# Tuning a minibinder against an oxidoreductase FAD/NAD(P)-binding domain

The starting design is a 67-residue minibinder with three helices, and it has no well-defined placement on its target. That target is an oxidoreductase FAD/NAD(P)-binding domain-containing protein from Bilateria, and the sequence here may be just one domain of it. All structures and binding outcomes below are computed predictions, and none comes from an assay.

Target sequence: MSQYLMNIPRDQYIDVRGPSGNLHYKGLGVFDIKPDESSPAQKYTAKFVNMICGGSGITPMFQLLSYILSNDKDMTRLSLVFANNSEGDILLRDELDAYTTKFPNQLRVWYVVKEPPANWTYSSGYVTESVLSEHLYPPGNDTLVLLCGPAPMVEFACYPNLAKLNYARNRIFAY

Starting binder: DEAVIDAVVAAIMAHLPVTGPDYDGALRAARRVYRENKGSLSPATQAEIERKLVTLERLRDEYERAQ

Co-folded model of the target and the binder:
């Protein structure tokens, strides 16, 4: 399994932990993921990675997307839906907006804020079916969905709306 | 029936910002929407909303244990 991680001395992947188990990105669209704590890691390949996060849940998503975008051989396409209470709460917004400018064909970012300011051009409220339908890459054997955020967002918004949109449960992983 | 489910979810999410969740407020708001509409809902819709309320109670309990 060949993989590279810029500035990592030994391992060629990023470790992330969550309720669904370990997720290791091996590069070039290849993931090793434990579907649950009691299962061995399995290989997943994706051309499209959809990320849905809220608040500080941006941290693992930013690590992953930065790693992917730093490698010009990694053609994985990324979509991020990033939920916050207000515009002022959006962590790493300057960095994310700079990435979308630098990599417009590889990264898309869509913000959702509960209490929008005047003249807000992104979405307001919470992560709805229509937000996901408009901004995520469609379901398929080459698409993964990664979730990181408050449990209510994951339980009441993400899983139910992804199910309505026919994303396969076995290709959705929560941190 | 779908419109009522959507209203229950909206009431829940209105009290659960990304930070600073108010689970008691969410439960009160969702229960009020449910109570006001229960008589007009199919048994299947009633069961679906009741499962959402049970999930919300579980998440509150898990949050309180983590504090």
């Amino acid at each position: 399994m060949s993989q590279y991680l810029m500035n990592i001395p030994r391992d060629q992947y990023i470790d992330v932990r969550g309720p669904s188990g370990n997720l290791h990105y091996k590069g070039l669209g290849v993931f090793d993921i434990k579907p649950d704590e009691s299962s061995p890691a399995q290989k997943y390949t994706a051309k499209f990675v959809n990320m849905i996060c809220g608040g500080s849940g941006i941290t693992p998503m930013f690590q992953l997307l930065s790693y992917i975008l730093s490698n010009d051989k990694d053609m994985t396409r990324l979509s991020l839906v990033f939920a916050n209470n207000s515009e002022g709460d959006i962590l790493l917004r300057d960095e994310l907006d700079a990435y979308t400018t630098k990599f417009p064909n590889q990264l898309r970012v869509w913000y959702v804020v509960k209490e929008p300011p005047a003249n807000w051009t992104y979405s307001s409220g919470y992560v709805t079916e229509s937000v996901l339908s408009e901004h995520l890459y469609p379901p398929g054997n080459d698409t993964l969905v990664l979730l990181c955020g408050p449990a209510p967002m994951v339980e009441f918004a993400c899983y139910p709306n992804l199910a309505k949109l026919n994303y396969a449960r076995n290709r959705i992983f929560a941190y | 029936d779908e419109a009522v489910i959507d209203a229950v979810v909206a009431a829940i999410m209105a009290h659960l910002p990304v930070t600073g969740p108010d689970y008691d407020g969410a439960l009160r708001a969702a229960r009020r929407v449910y109570r006001e509409n229960k008589g007009s809902l199919s048994p299947a819709t009633q069961a679906e909303i009741e499962r959402k309320l049970v999930t919300l109670e579980r998440l509150r309990d898990e949050y309180e244990r983590a504090q």

Each mutant is made from, and compared with, the best binder up to that point, called the working design. Substitutions always refer to binder residues.

## Mutant 1: L59V

L59 sits in helix 3 and has no contacts that can be trusted. Replacing it with the shorter valine lowers predicted affinity. Neither version docks reliably, so there is no structural explanation to offer, and leucine stays.

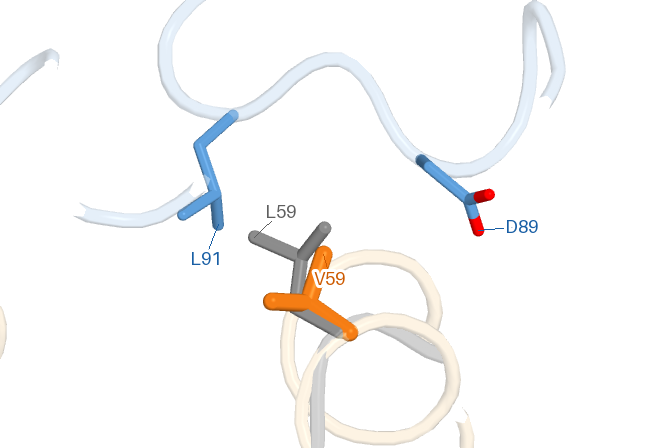
L59V near target D89 and L91, with the old binder laid onto the new pose, the old side chain in gray, the new one in orange and target residues in blue. These views use one predicted model apiece and draw its polar contacts as dashes; the description keeps to bonds found in a majority of the models.

## Mutant 2: L59I

Isoleucine keeps the volume of L59 but moves the branch point next to the backbone. This mutant ranks worse. Its placement is also uncertain, so contacts cannot account for the difference.

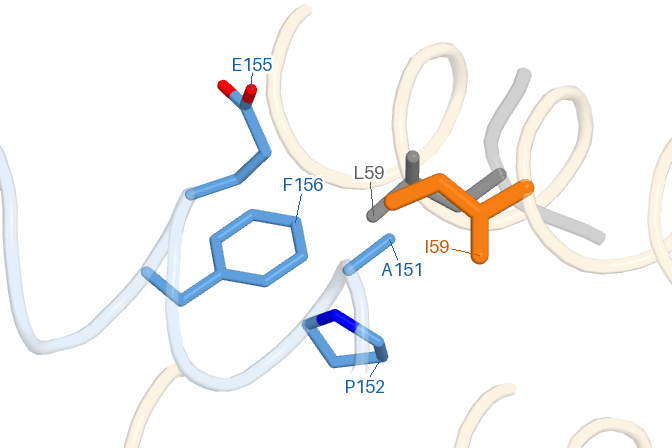
L59I with target A151, P152, E155 and F156.

## Mutant 3: L16Y+L59Q

Two leucines without established partners change: L16, in the loop after helix 1, becomes tyrosine, and L59 becomes polar glutamine. Predicted binding is weaker. There is still no dependable pose, and the two effects cannot be separated.

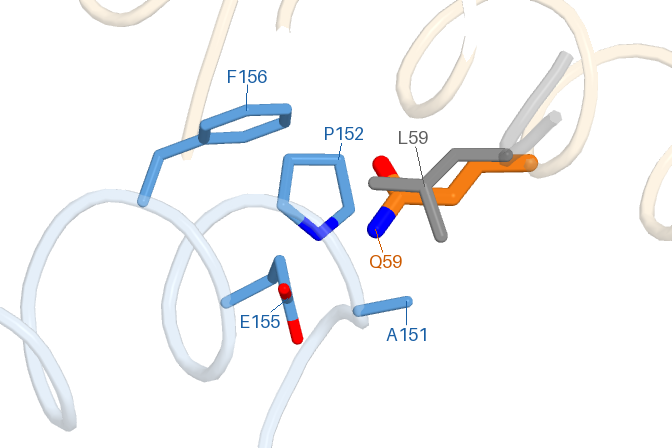
L59Q with target A151, P152, E155 and F156.

## Mutant 4: T19S

Loop residue T19, also without a known partner, loses a methyl group and keeps its hydroxyl. Predicted affinity rises, and this becomes the working design.

The binder now has a defined pose, in which S19 hydrogen-bonds to target N85 through both backbone and side chain. Serine is less constrained than the beta-branched threonine, which may let the loop line up with the asparagine.

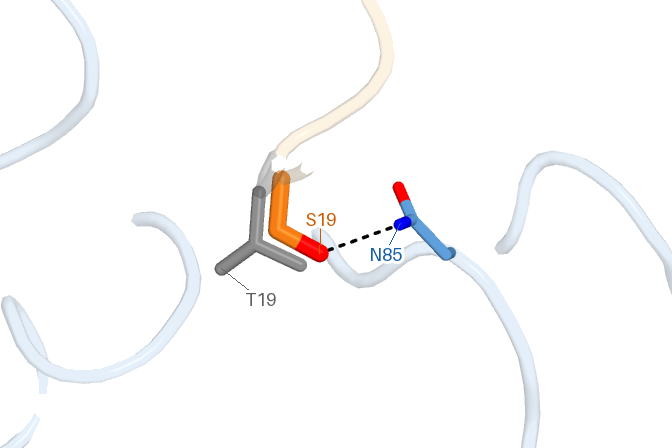
T19S beside target N85.

## Mutant 5: L59V

In the working design, L59 rests against A151, P152, E155 and F156 on a helical stretch of the target. With valine there, the modelled interaction again gets weaker. The pose becomes uncertain, plausibly because valine is too short to cover this largely nonpolar patch. It is also a poorer helix former than leucine.

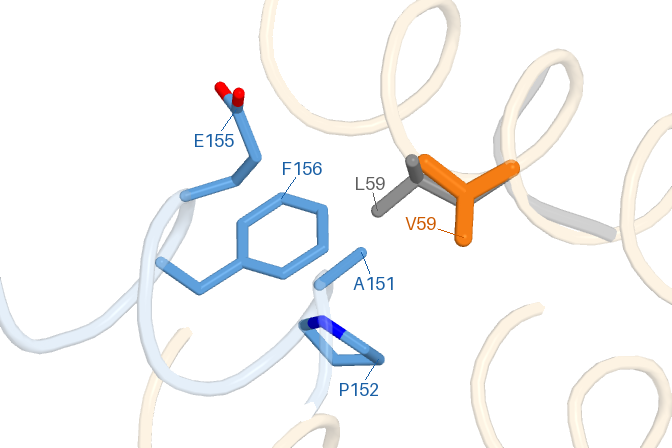
L59V laid onto the working design's pose, with target A151, P152, E155 and F156.

## Mutant 6: V18Q

Loop residue V18 nestles against target N84 and P150 and makes a backbone hydrogen bond to target N85. Changing it to glutamine makes predicted affinity fall sharply. No reliable docking remains. A long, polar side chain is probably a poor match for a spot that holds a compact hydrocarbon group.

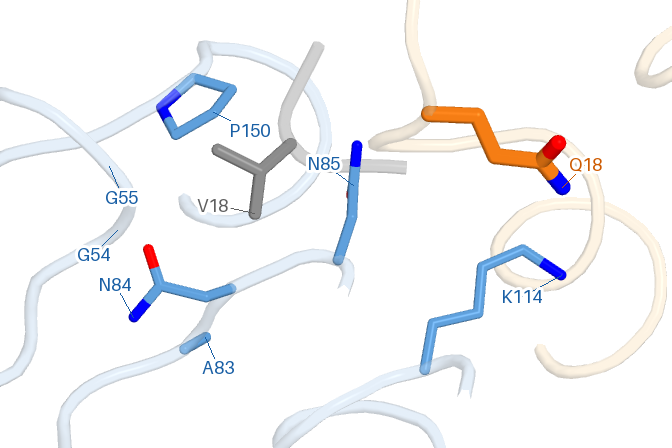
V18Q laid onto the working design's pose, with target residues including A83, N84, N85 and P150.

## Mutant 7: A14Y+L59W

A14, in helix 1, makes a backbone hydrogen bond to target K114, while L59 covers the patch around target P152. Both become large aromatics, and the mutant ranks far worse. It no longer settles into a clear position. Crowding is a reasonable guess, but either substitution could be responsible.

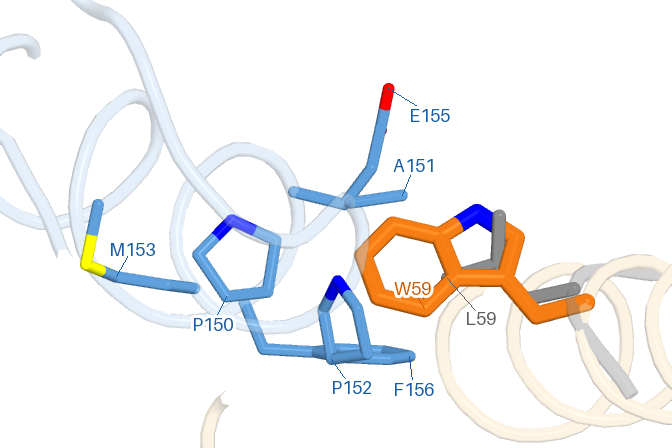
L59W laid onto the working design's pose, with target residues including A151, P152, E155 and F156.

## Mutant 8: E2T+I12W

Both positions are in helix 1, where E2 forms a salt bridge with target K164 and I12 leans on target F156. With threonine and tryptophan in their places, predicted binding is much weaker. The placement becomes unreliable. The lost charge could matter, or the rigid indole ring may not fit beside the target's phenylalanine.

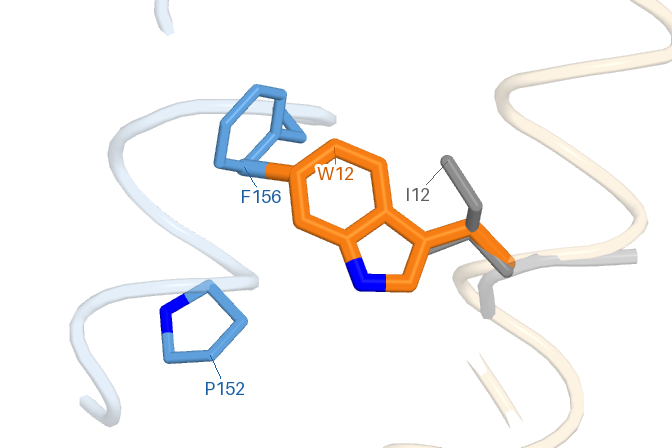
I12W with target P152 and F156.

## Mutant 9: E2G

Glycine removes the side chain of E2, the salt-bridge partner of target K164. Predicted affinity is essentially unchanged, and the working design keeps E2.

G2 makes no consistent contact, so the bridge seems to contribute little, as is common for ion pairs exposed to water. That points toward I12W as the trouble in the previous mutant, without proving it.

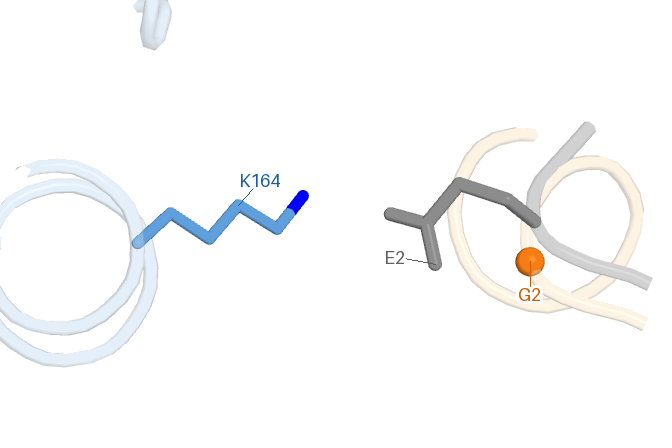
E2G with target K164.

## Mutant 10: L16Y

L16 lies against target P152, and this time it changes to tyrosine alone. The modelled interaction gets weaker. The mutant has no trustworthy pose to inspect. Aromatic rings often stack well on proline, but this loop position may lack room for the ring and its hydroxyl.

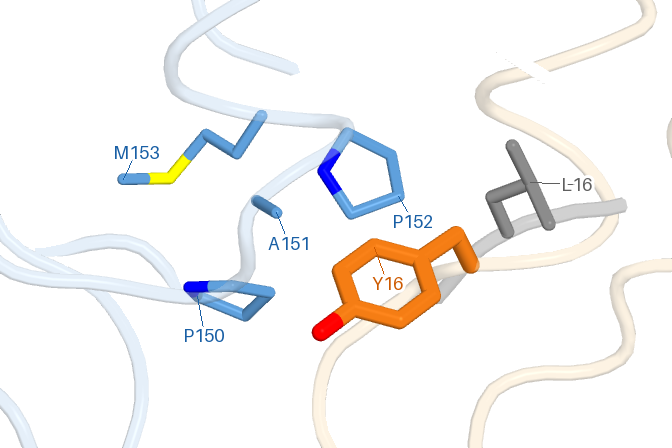
L16Y with target P150, A151, P152 and M153.

## Mutant 11: I12M

I12, which touches target F156, becomes methionine. Predicted affinity is much higher, and I12M joins T19S in the working design.

M12 touches the same target residue, so a new partner does not explain the gain. The likely difference is fit: an unbranched, flexible chain with a polarizable sulfur may follow the aromatic ring more closely than isoleucine or tryptophan can.

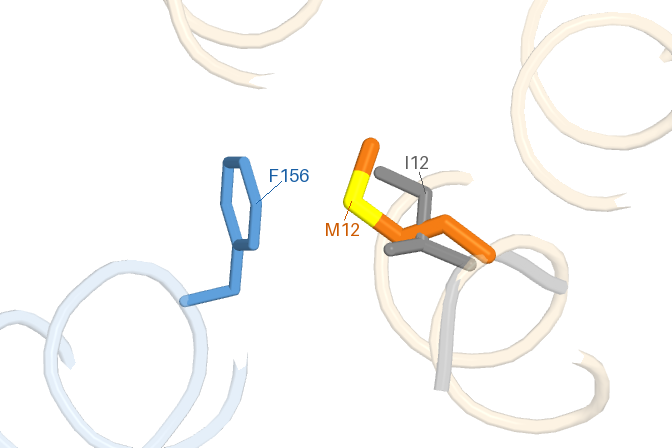
I12M beside target F156.

## Mutant 12: V18E

V18 now contacts target A83, N84 and P150 and retains its backbone hydrogen bond to target N85. With glutamate in its place, the mutant ranks worse.

E18 touches target G55 and P150 and hydrogen-bonds to both the backbone and side chain of target S56. However, the bonds to target N85 disappear, including those from neighboring binder residue S19. The glutamate appears to satisfy its polar end at the cost of the loop's existing anchor.

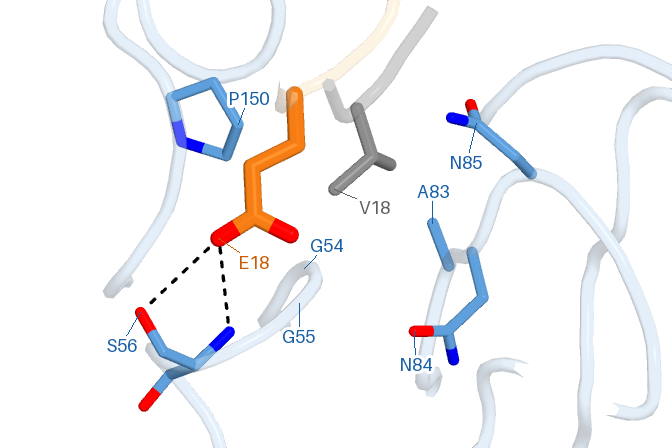
V18E with target residues including G55, S56, N85 and P150.

## Mutant 13: E2Q+L59F

E2, which by now has no persistent target contact, becomes glutamine. L59, still on target A151, P152, E155 and F156, becomes phenylalanine. Predicted binding is much stronger, and both substitutions are carried forward.

Q2 only grazes target K164, while F59 meets the same residues that leucine did. A flat, nonpolar ring could cover that patch more fully than the aliphatic side chains. Given how little E2G mattered, F59 is the likelier contributor, although no mutant isolates it.

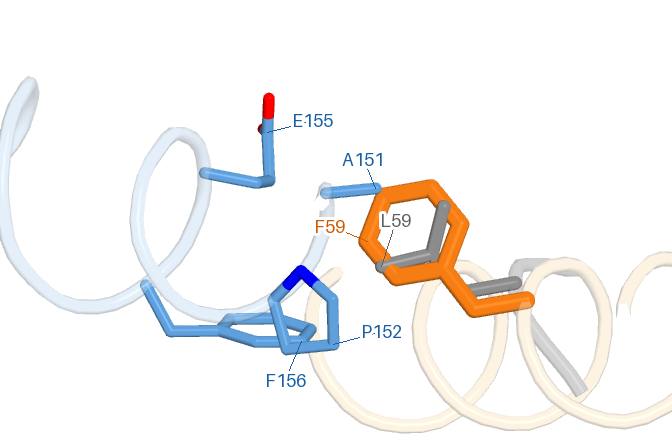
L59F with target A151, P152, E155 and F156.

## Mutant 14: F59K

Lysine replaces the ring of F59, putting a positive charge on the patch that includes target E155 and F156. Predicted affinity falls steeply. The binder loses its defined pose, which suggests that any attraction to the target's glutamate cannot repay the loss of nonpolar packing.

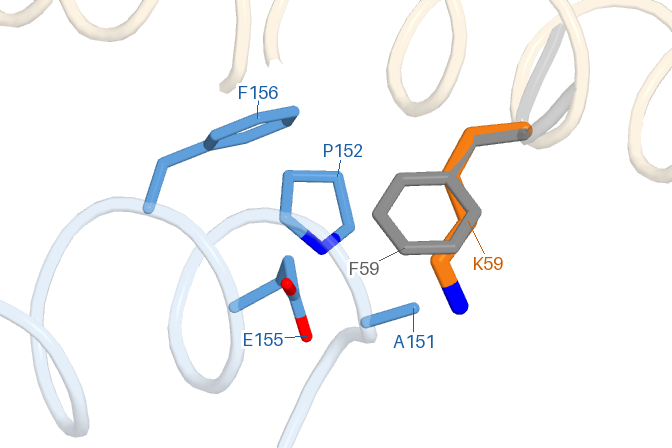
F59K laid onto the working design's pose, with target A151, P152, E155 and F156.

## Mutant 15: Q2F+Y23F

Q2 brushes target K164, and Y23, in helix 2, sits against target P152. Both become phenylalanine. The mutant ranks about the same, and neither substitution is kept.

F2 finds no lasting partner, while F23 preserves the proline contact. Unless the two effects cancel, the hydroxyl of Y23 seems dispensable.

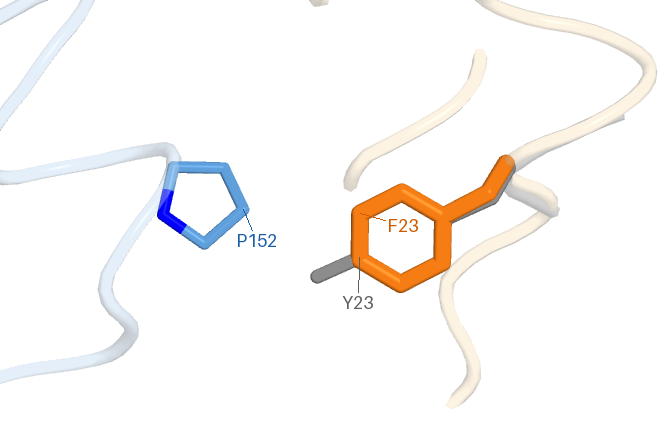
Y23F beside target P152.

## Mutant 16: V9M

V9, in helix 1, only just reaches target Y126 and F156. Lengthening it to methionine weakens predicted binding, so valine stays.

M9 does press against target F156, and the contacts alone do not explain the loss. One possibility is that it competes for space with binder residues already around that ring, such as M12.

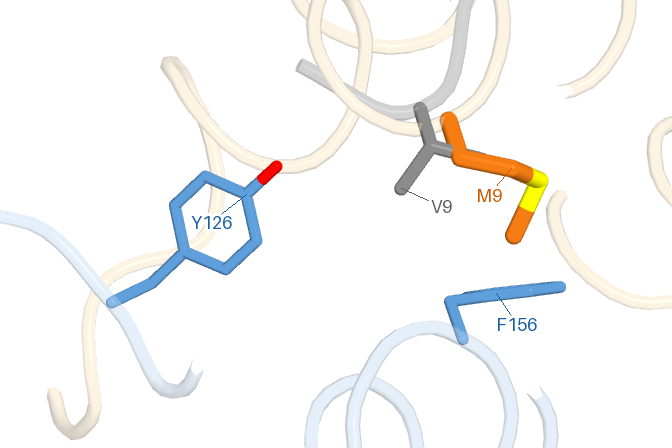
V9M with target Y126 and F156.

## The final design: E2Q+I12M+T19S+L59F

The best design overall is mutant 13. It ranks far better than the starting binder, and its interface is predicted with confidence.

Final binder: DQAVIDAVVAAMMAHLPVSGPDYDGALRAARRVYRENKGSLSPATQAEIERKLVTLERFRDEYERAQ

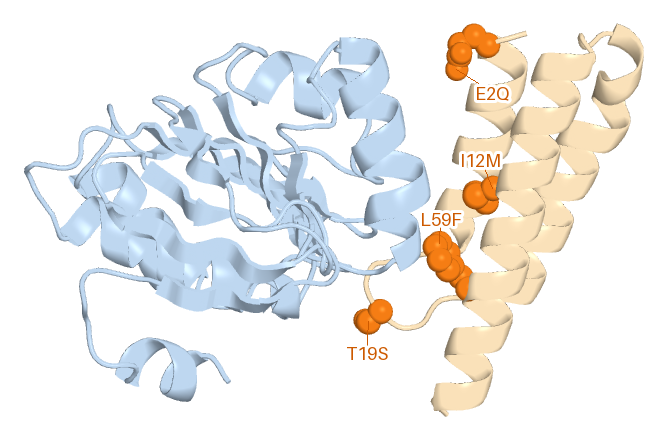
The final complex, with the target in pale blue, the binder in pale orange and the side chains that differ from the start as orange spheres.

## What this target wants from a binder

The predictions favor close nonpolar packing around target P152 and F156. Binder residues M12, K52, T55, L56 and F59 gather around the phenylalanine, while L16, Y23 and F59 cover the proline. Flexible methionine at position 12 has the clearest support. Phenylalanine looks best at 59, though it arrived with a second substitution. Leucine suits 16, and either tyrosine or phenylalanine appears acceptable at 23.

They also favor a loop fastened to target N85, with compact valine at binder position 18 and serine at 19. Helix 1 adds a salt bridge from D6 to target K164, packing from M13 on target Y126 and a backbone hydrogen bond from A14 to target K114, none of them tested individually. Binder position 2 seems tolerant.

The substitutions to avoid, by these predictions, are long polar or charged side chains at 18, beta-branched residues or lysine at 59, tyrosine at 16 and methionine at 9. Tryptophan at 12 or 59 is suspect, but the evidence comes only from double mutants. As V18E and V9M show, a side chain can gain contacts while the modelled interaction as a whole gets weaker.